The surface this antibody Fv covers on L-rhamnose mutarotase from Clostridia combines a helical face rich in charged side chains with neighbouring strands and loops, which offer hydrophobic patches and exposed backbone.

The target sequence is: MRVGFKLKLKNENVQEEYKKRHDQLWPEMLEVLDKAGIKNYSIWNSGQDLFGYYEVEDLDYSDRVQAESEIVAKWNVYMQDLLESRVDDDSNVFPVKEAMDLMFYKK

The starting Fv is: VH: QVQLVQSGAEVKKPGASVKVSCKASGYKSNYYIIHWVRQAPGQGLEWMGRIQVAYDTIKYAPRLQDRVTMTRDTSTSTVYMELSSLRSEDTAVYYCARLFLYTLRKLYWGQGTTVTVSS VL: DVVMTQSPLSLPVTLGQPASISCKSSQSLLRPYGILLLNWFQQRPGQSPRRLIYEGTYQASGVPDRFSGSGSGTDFTLKISRVEAEDVGVYYCMQTEDFILTFGQGTRLEIK

Folding the sequences together gives this model.
């Protein structure tokens, strides 16, 4: 299954830091992505918008692995200074994320 | 603040269909799941199915899969459950419940919609 | 398919006394990082279900401290340390594996 999503940077001054943190992605985060079965993951930037794409065989499994991960939770807190984020009623931090529809695919 | 608001009570005859709506408010992300659960008078809770609103993926309870249809309207943040070929045993309160995909930890319930099927 | 079994199905209790409700799952609900896919709900007469406990042991916001959850991968318990009149209702355990909800039969708590 192909997954497309959108995130938003807090402002246009954080693009370089966002890229730097991903260039130095925590080894533990790489392990989470592998465990989730995430392949061909890319993130693209235009202005304050970020566009993510990845592929998974089992979306429900991938979403569960990510939602259960303490490493992802720590990453969300770590990235909070760069991304538009929400805080829930238990103080958990999440990026504001919007799923996108696949409009075209050529094999 | 998350709220789920369901459509009003319905009275139907056997053989008809019913379509119940569930509107999400207070959070403008499509990154959640809506479950549908019903409760016949004096009975327990029965899961009917769910729709993952983010990617429009659906699972139905096997006992109901031939009669239930779930759809979404992302422009209004509304999910619909339609149950066809109604029988008297379909008389129940129908609940929608939301699960955010971020944590998978908390289920938030709508107020319920009473559907009465009588001759 | 996961089967959730509650006991007792009826629980008469004297005000101020403790109450305990058991829930067993046919398979382990233990996930990585110690996450338990087990929830407890209270349903008062004429109301929607209300969250009590999530992930086996965590109290939902606004739930009185007298409610606690415990359990392992297959055996779970909801405890009320001192039953109050407002605790009358039906209690359900529920699991969420594969984004499917499976409920126990419910336990009706009544005041003797």
């Amino acid at each position: 299954m192909r997954v497309g999503f959108k995130l938003k940077l807090k402002n246009e001054n954080v693009q370089e830091e966002y890229k730097k943190r991903h260039d130095q992605l925590w080894p533990e985060m790489l392990e989470v992505l592998d465990k989730a079965g995430i392949k061909n993951y890319s993130i693209w930037n235009s202005g304050q918008d970020l566009f993510g794409y990845y592929e998974v065989e089992d979306l429900d499994y991938s979403d569960r692995v990510q939602a259960e991960s303490e490493i992802v939770a720590k990453w969300n807190v770590y990235m909070q200074d760069l991304l538009e984020s929400r805080v829930d009623d238990d103080s958990n931090v999440f990026p504001v994320k919007e799923a996108m529809d696949l409009m075209f695919y050529k094999k | 603040q998350v709220q789920l608001v369901q459509s009003g009570a319905e009275v139907k005859k056997p053989g008809a269909s019913v379509k119940v709506s569930c509107k999400a408010s207070g959070y403008k992300s499509n990154y959640y799941i809506i479950h549908w659960v019903r409760q016949a008078p004096g009975q327990g809770l029965e899961w009917m199915g769910r729709i993952q609103v983010a990617y429009d993926t659906i699972k139905y309870a096997p006992r109901l899969q031939d009669r239930v249809t779930m759809t979404r309207d992302t422009s209004t943040s509304t999910v619909y459950m339609e149950l066809s070929s109604l029988r008297s045993e379909d008389t129940a309160v129908y609940y929608c419940a939301r699960l955010f995909l971020y944590t998978l930890r908390k289920l938030y319930w709508g107020q319920g919609t009473t559907v009465t099927v009588s001759s | 398919d996961v089967v959730m079994t509650q006991s007792p199905l009826s629980l008469p209790v004297t005000l101020g006394q403790p109450a305990s409700i058991s829930c067993k799952s046919s398979q382990s609900l233990l996930r990585p990082y110690g996450i338990l896919l087990l929830n407890w709900f209270q349903q008062r007469p004429g109301q929607s279900p209300r969250r009590l406990i999530y992930e086996g042991t965590y109290q939902a916001s606004g739930v009185p401290d007298r409610f606690s959850g415990s359990g392992s991968g297959t055996d779970f318990t909801l405890k009320i340390s001192r039953v109050e009149a407002e605790d009358v209702g039906v209690y359900y355990c529920m699991q969420t594996e594969d984004f499917i909800l499976t409920f126990g039969q419910g336990t009706r708590l009544e005041i003797k």

All structures and changes in binding described here come from computation, with nothing measured. Binder residues are marked HC (heavy chain) or LC (light chain), and unmarked residues belong to the target. Numbering runs sequentially along each chain and follows no antibody scheme. Each candidate is compared with the parent sequence, meaning the best design so far.

The first candidate, HC R50T/HC T57H/LC D98L, ranks far lower than the start. HC R50 in CDR-H2 originally forms a salt bridge with D60, while HC T57 and LC D98 only graze M1 and R64, respectively. The candidate cannot be placed reliably on the target. Losing the salt bridge is a plausible cause, but the replacements cannot be judged separately.

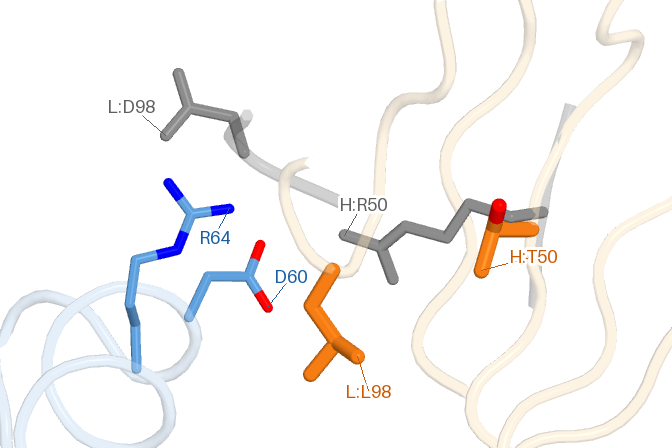
LC D98L and HC R50T are laid onto the parent's pose near D60 and R64, with old side chains gray, new ones orange and target residues blue. The close-ups each come from a single predicted structure, whose polar contacts are dashed; the text follows the consensus of the predictions, so the two can differ.

With HC Y102R/LC R31F/LC Y33Q, computed binding goes down sharply. In the parent sequence, HC Y102 in CDR-H3 rests against F94 and K97 and hydrogen bonds to the backbone of P95 and K97. In CDR-L1, LC R31 pairs with E68, and LC Y33 lies along E68, S69 and E70. No trustworthy complex emerges, so the new contacts are unknown.

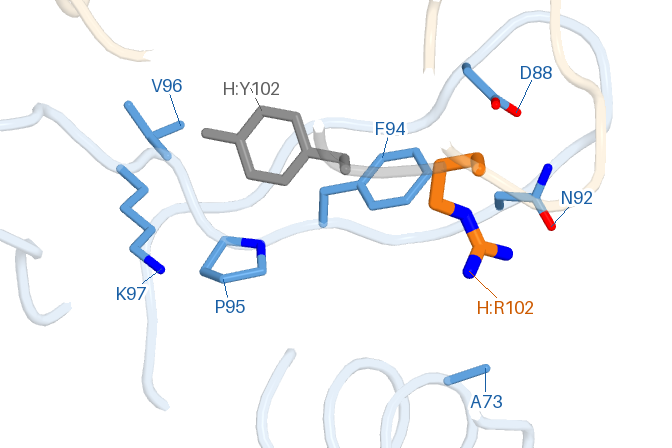
HC Y102R is overlaid on the parent's pose beside F94, P95, V96 and K97.

HC Q52R is predicted to be helpful and enters the parent sequence. This CDR-H2 glutamine hydrogen bonds to D63, whereas arginine forms salt bridges with D60 and D63 and leans against L59. HC Y55 also gains a hydrogen bond to the G4 backbone. A long, positive side chain probably suits this spot because the aspartates sit about one helical turn apart, within its reach.

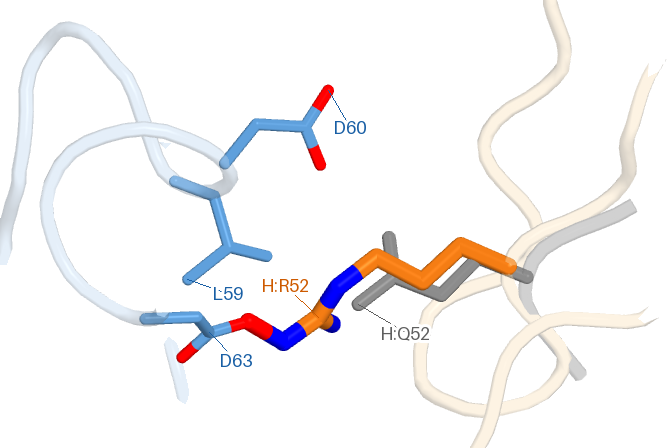
HC Q52R is shown with L59, D60 and D63.

Predicted affinity stays about level with LC Y33K, which is not kept. The tyrosine's packing against E68 and S69 gives way to a lysine salt bridge with E70, while HC K106 loses one with D89. The gains and losses may simply cancel.

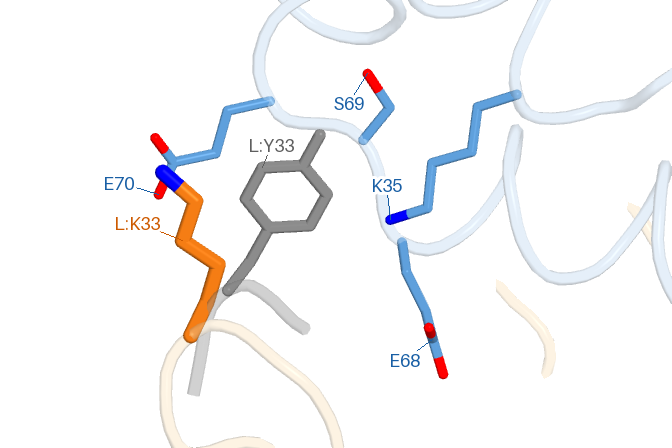
LC Y33K is shown near K35, E68, S69 and E70.

LC R31F on its own ranks far better and is carried forward. Arginine contacts E68 and forms a salt bridge with it, while phenylalanine settles against Y61, R64 and V65. HC L104 also picks up E68, and LC Y33 picks up K35 and V65. Covering this partly hydrophobic stretch of helix appears to be worth more than the charge pair.

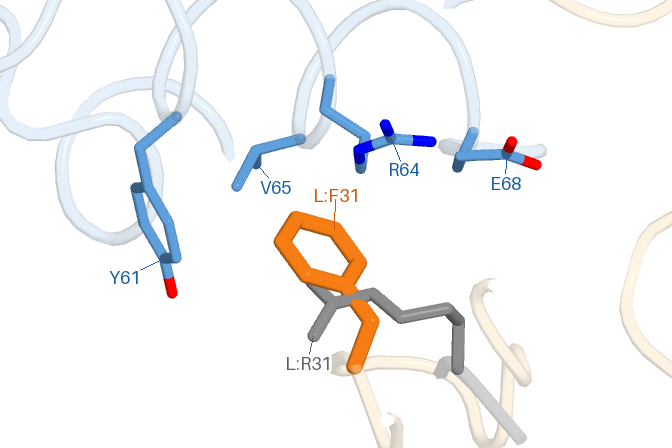
LC R31F is shown among Y61, R64, V65 and E68.

Next comes HC L104Y in CDR-H3, and predicted affinity decreases. Leucine and tyrosine both touch R64, A67 and E68, and HC Y31 and LC F31 even gain packing, so the contacts do not explain the drop. Leucine stays.

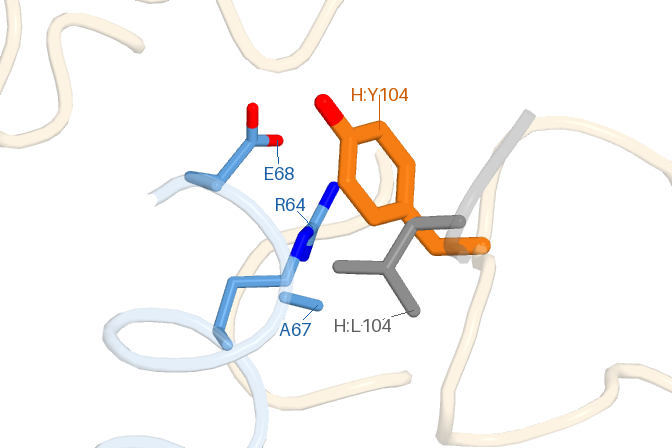
HC L104Y is shown against R64, A67 and E68.

The candidate HC R52H/HC Y102F/HC R105K ranks far worse. HC H52 hardly reaches D60 and D63, where arginine makes salt bridges. HC F102 keeps F94 but loses the K97 packing and the backbone hydrogen bonds, and HC position 105 is marginal before and after. The lost polar contacts are likely suspects, though no single replacement is isolated.

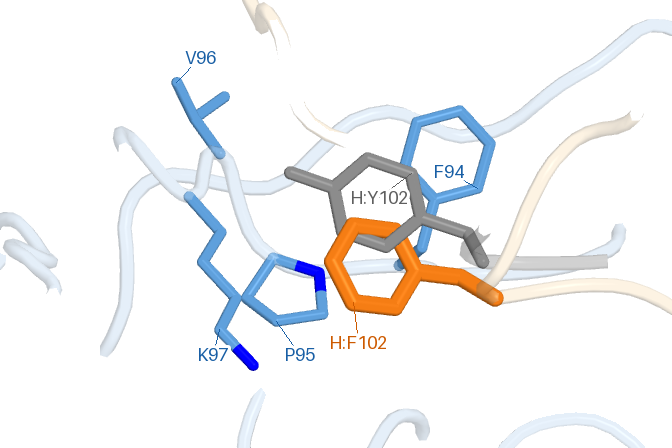
HC Y102F is shown beside F94, P95, V96 and K97.

HC Y27E/HC Y31K/HC L104M is predicted to be very harmful. In CDR-H1, HC E27 trades packing against R86 for a salt bridge, and HC K31 still touches K97 but lacks the tyrosine's hydrogen bonds to D63 and K97. HC M104 retains R64 and A67 while losing E68. Putting a lysine beside K97 may add to the cost.

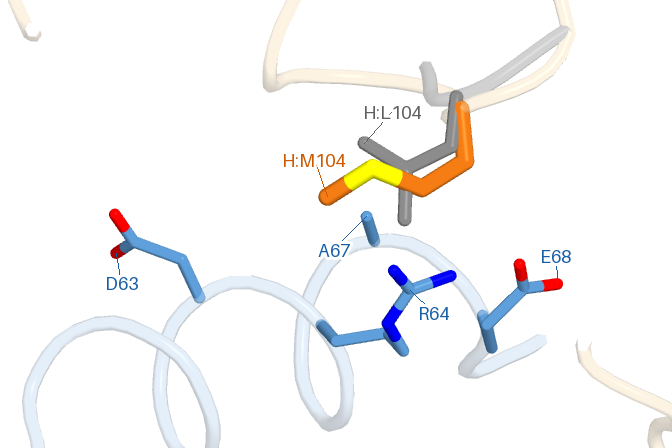
HC L104M is shown with D63, R64, A67 and E68.

For HC Y31W/HC L104F/LC Y33S, predicted affinity decreases steeply. Tryptophan spreads over V3, F5, K97 and A99 but gives up the hydrogen bonds of HC Y31. Phenylalanine adds D63 to the leucine's contacts, and serine only brushes E68, where LC Y33 spans K35, V65, E68 and S69. Broader aromatic contact on the heavy chain does not carry this combination.

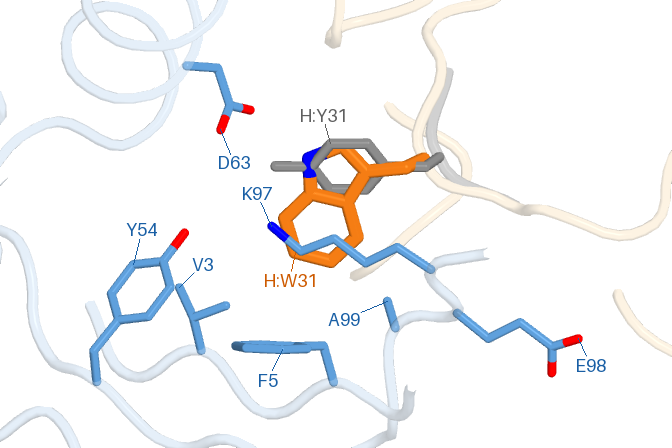
HC Y31W is shown with surrounding residues including V3, F5, K97 and A99.

Taken alone, LC Y33Q is predicted to be harmless but no improvement, so the parent sequence stands. Glutamine gives up the tyrosine's packing and scarcely meets K35. Together with the lysine result, this suggests that the ring contributes little despite its broad contact.

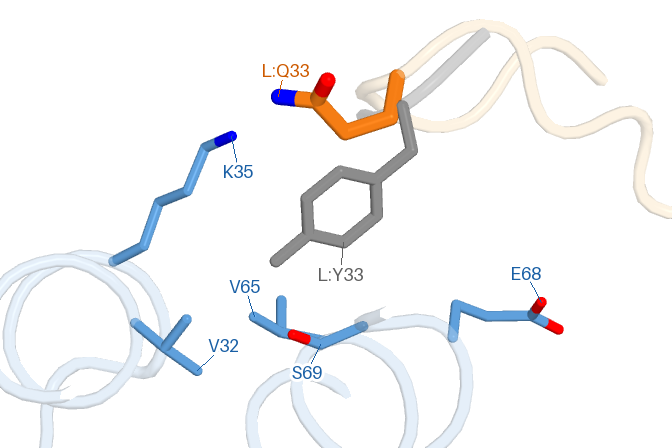
LC Y33Q is shown near V32, K35, V65, E68 and S69.

Computed binding goes up with HC N30L/HC Y102R/LC T96D, and all three replacements join the parent sequence. In CDR-L3, LC D96 keeps a backbone hydrogen bond to R64 and turns the threonine's side-chain hydrogen bond into a salt bridge. HC R102 holds on to F94, K97 and the P95 backbone, though not the K97 backbone. HC L30 loses the asparagine's grip on A99, but HC Y31 now bonds to that backbone and lies against E98 and A99. Meanwhile HC Y27 leaves R86, and the hydrogen bonds from HC S29 to K97 and HC Y31 to D63 disappear.

The new charge pair may drive the gain, but the credit cannot be divided. HC Y102R and LC R31F both belong to an earlier, poorly ranked combination, which shows how little such a result can say about its parts.

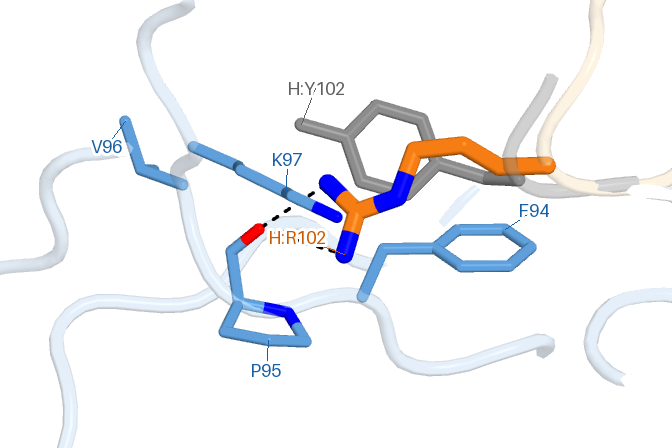
HC Y102R is shown with F94, P95, V96 and K97.

HC Y31G ranks lower than this new parent sequence. Glycine keeps neither the packing along K97, E98 and A99 nor the hydrogen bond to the A99 backbone. A new contact between HC F100 and F94 apparently fails to compensate.

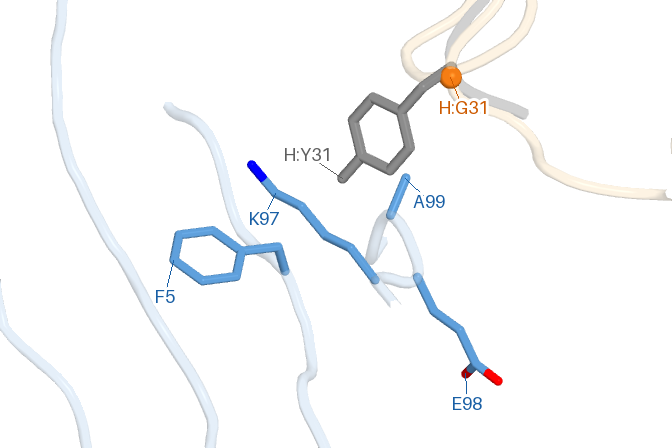
HC Y31G is shown beside F5, K97, E98 and A99.

In CDR-L3, LC F99H is predicted to be harmful. Phenylalanine lies against D60 and R64, whereas histidine keeps only D60, and HC L104 loses E68. The smaller, more polar ring probably covers the helix less well.

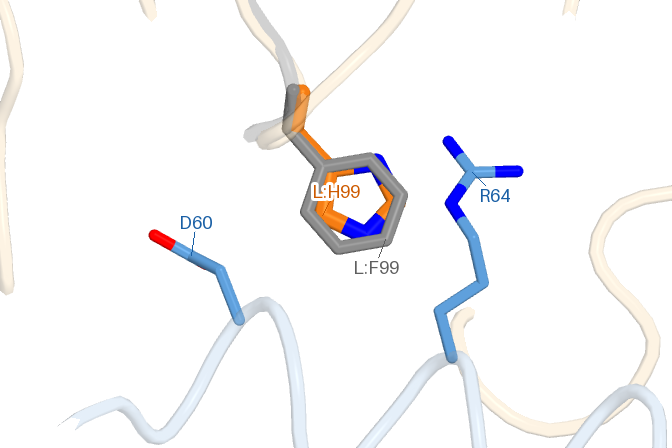
LC F99H is shown with D60 and R64.

With HC Y31R/HC R105K/LC G56A, computed binding goes down. HC R31 loses E98 and A99 and brings a positive charge close to K97. HC K105 drops the salt bridge that arginine now makes with E68, and LC position 56 has no stable contact either way. HC R102 also loses P95 and K97 and approaches the like-charged R86. Repulsion and lost contacts could both contribute.

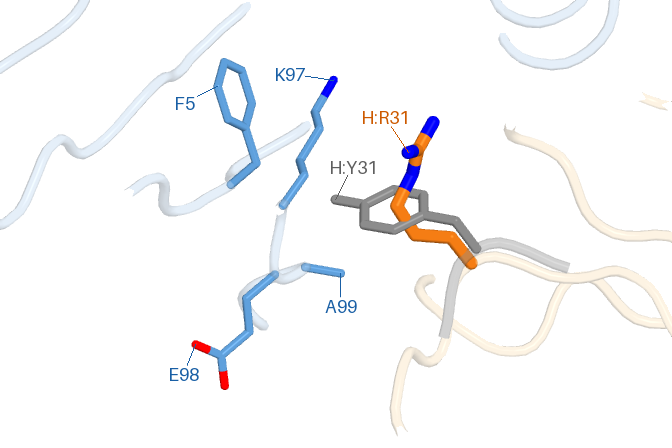
HC Y31R is shown near F5, K97, E98 and A99.

HC L104Y, tried again on the current parent sequence, ranks far worse. Tyrosine keeps R64 and A67 but exchanges E68 for D63, and HC R102 loses its packing against K97. Since this replacement does poorly in both backgrounds, the ring may be too bulky for the site.

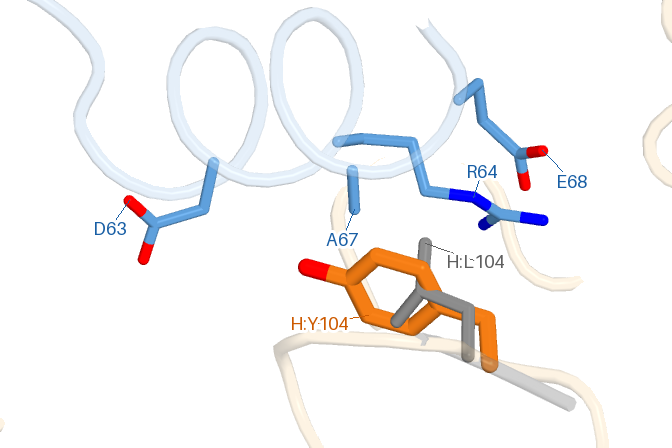
HC L104Y is shown against D63, R64, A67 and E68.

The best design overall carries HC N30L/HC Q52R/HC Y102R/LC R31F/LC T96D. It ranks far higher than the start, and its interface is predicted with confidence.

Its sequence is: VH: QVQLVQSGAEVKKPGASVKVSCKASGYKSLYYIIHWVRQAPGQGLEWMGRIRVAYDTIKYAPRLQDRVTMTRDTSTSTVYMELSSLRSEDTAVYYCARLFLRTLRKLYWGQGTTVTVSS VL: DVVMTQSPLSLPVTLGQPASISCKSSQSLLFPYGILLLNWFQQRPGQSPRRLIYEGTYQASGVPDRFSGSGSGTDFTLKISRVEAEDVGVYYCMQDEDFILTFGQGTRLEIK

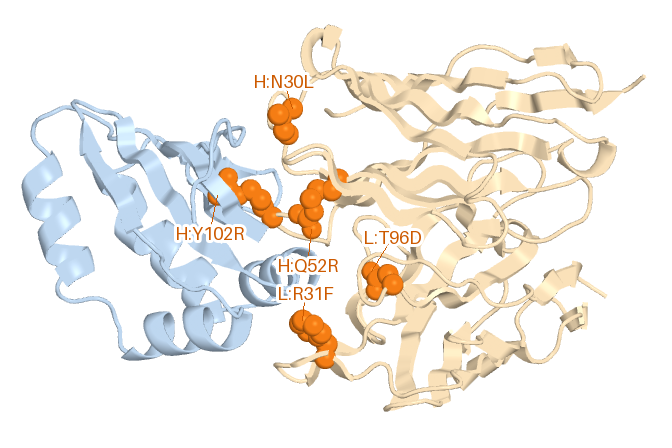
The whole final complex is shown with the target pale blue, the binder pale orange and the side chains that differ from the start as orange spheres.

Against this target, the predictions favor matching the helix's charges while covering its nonpolar surface. The clearest evidence supports arginine at HC 52, facing D60 and D63, and phenylalanine at LC 31, against Y61, R64 and V65. Single replacements also support keeping leucine at HC 104, phenylalanine at LC 99, and tyrosine at HC 31 along the loop from K97 to A99. Arginine at HC 50 by D60, aspartate at LC 96 by R64, and a side chain at HC 102 that both covers F94 and bonds to the P95 backbone fit the results too, but are tested only in combinations. LC 33 tolerates lysine or glutamine.

The predictions argue against tyrosine at HC 104, histidine at LC 99 and removing the side chain at HC 31. More tentatively, they disfavor a positive charge at HC 31 beside K97, and giving up the CDR-H2 salt bridges to D60 and D63.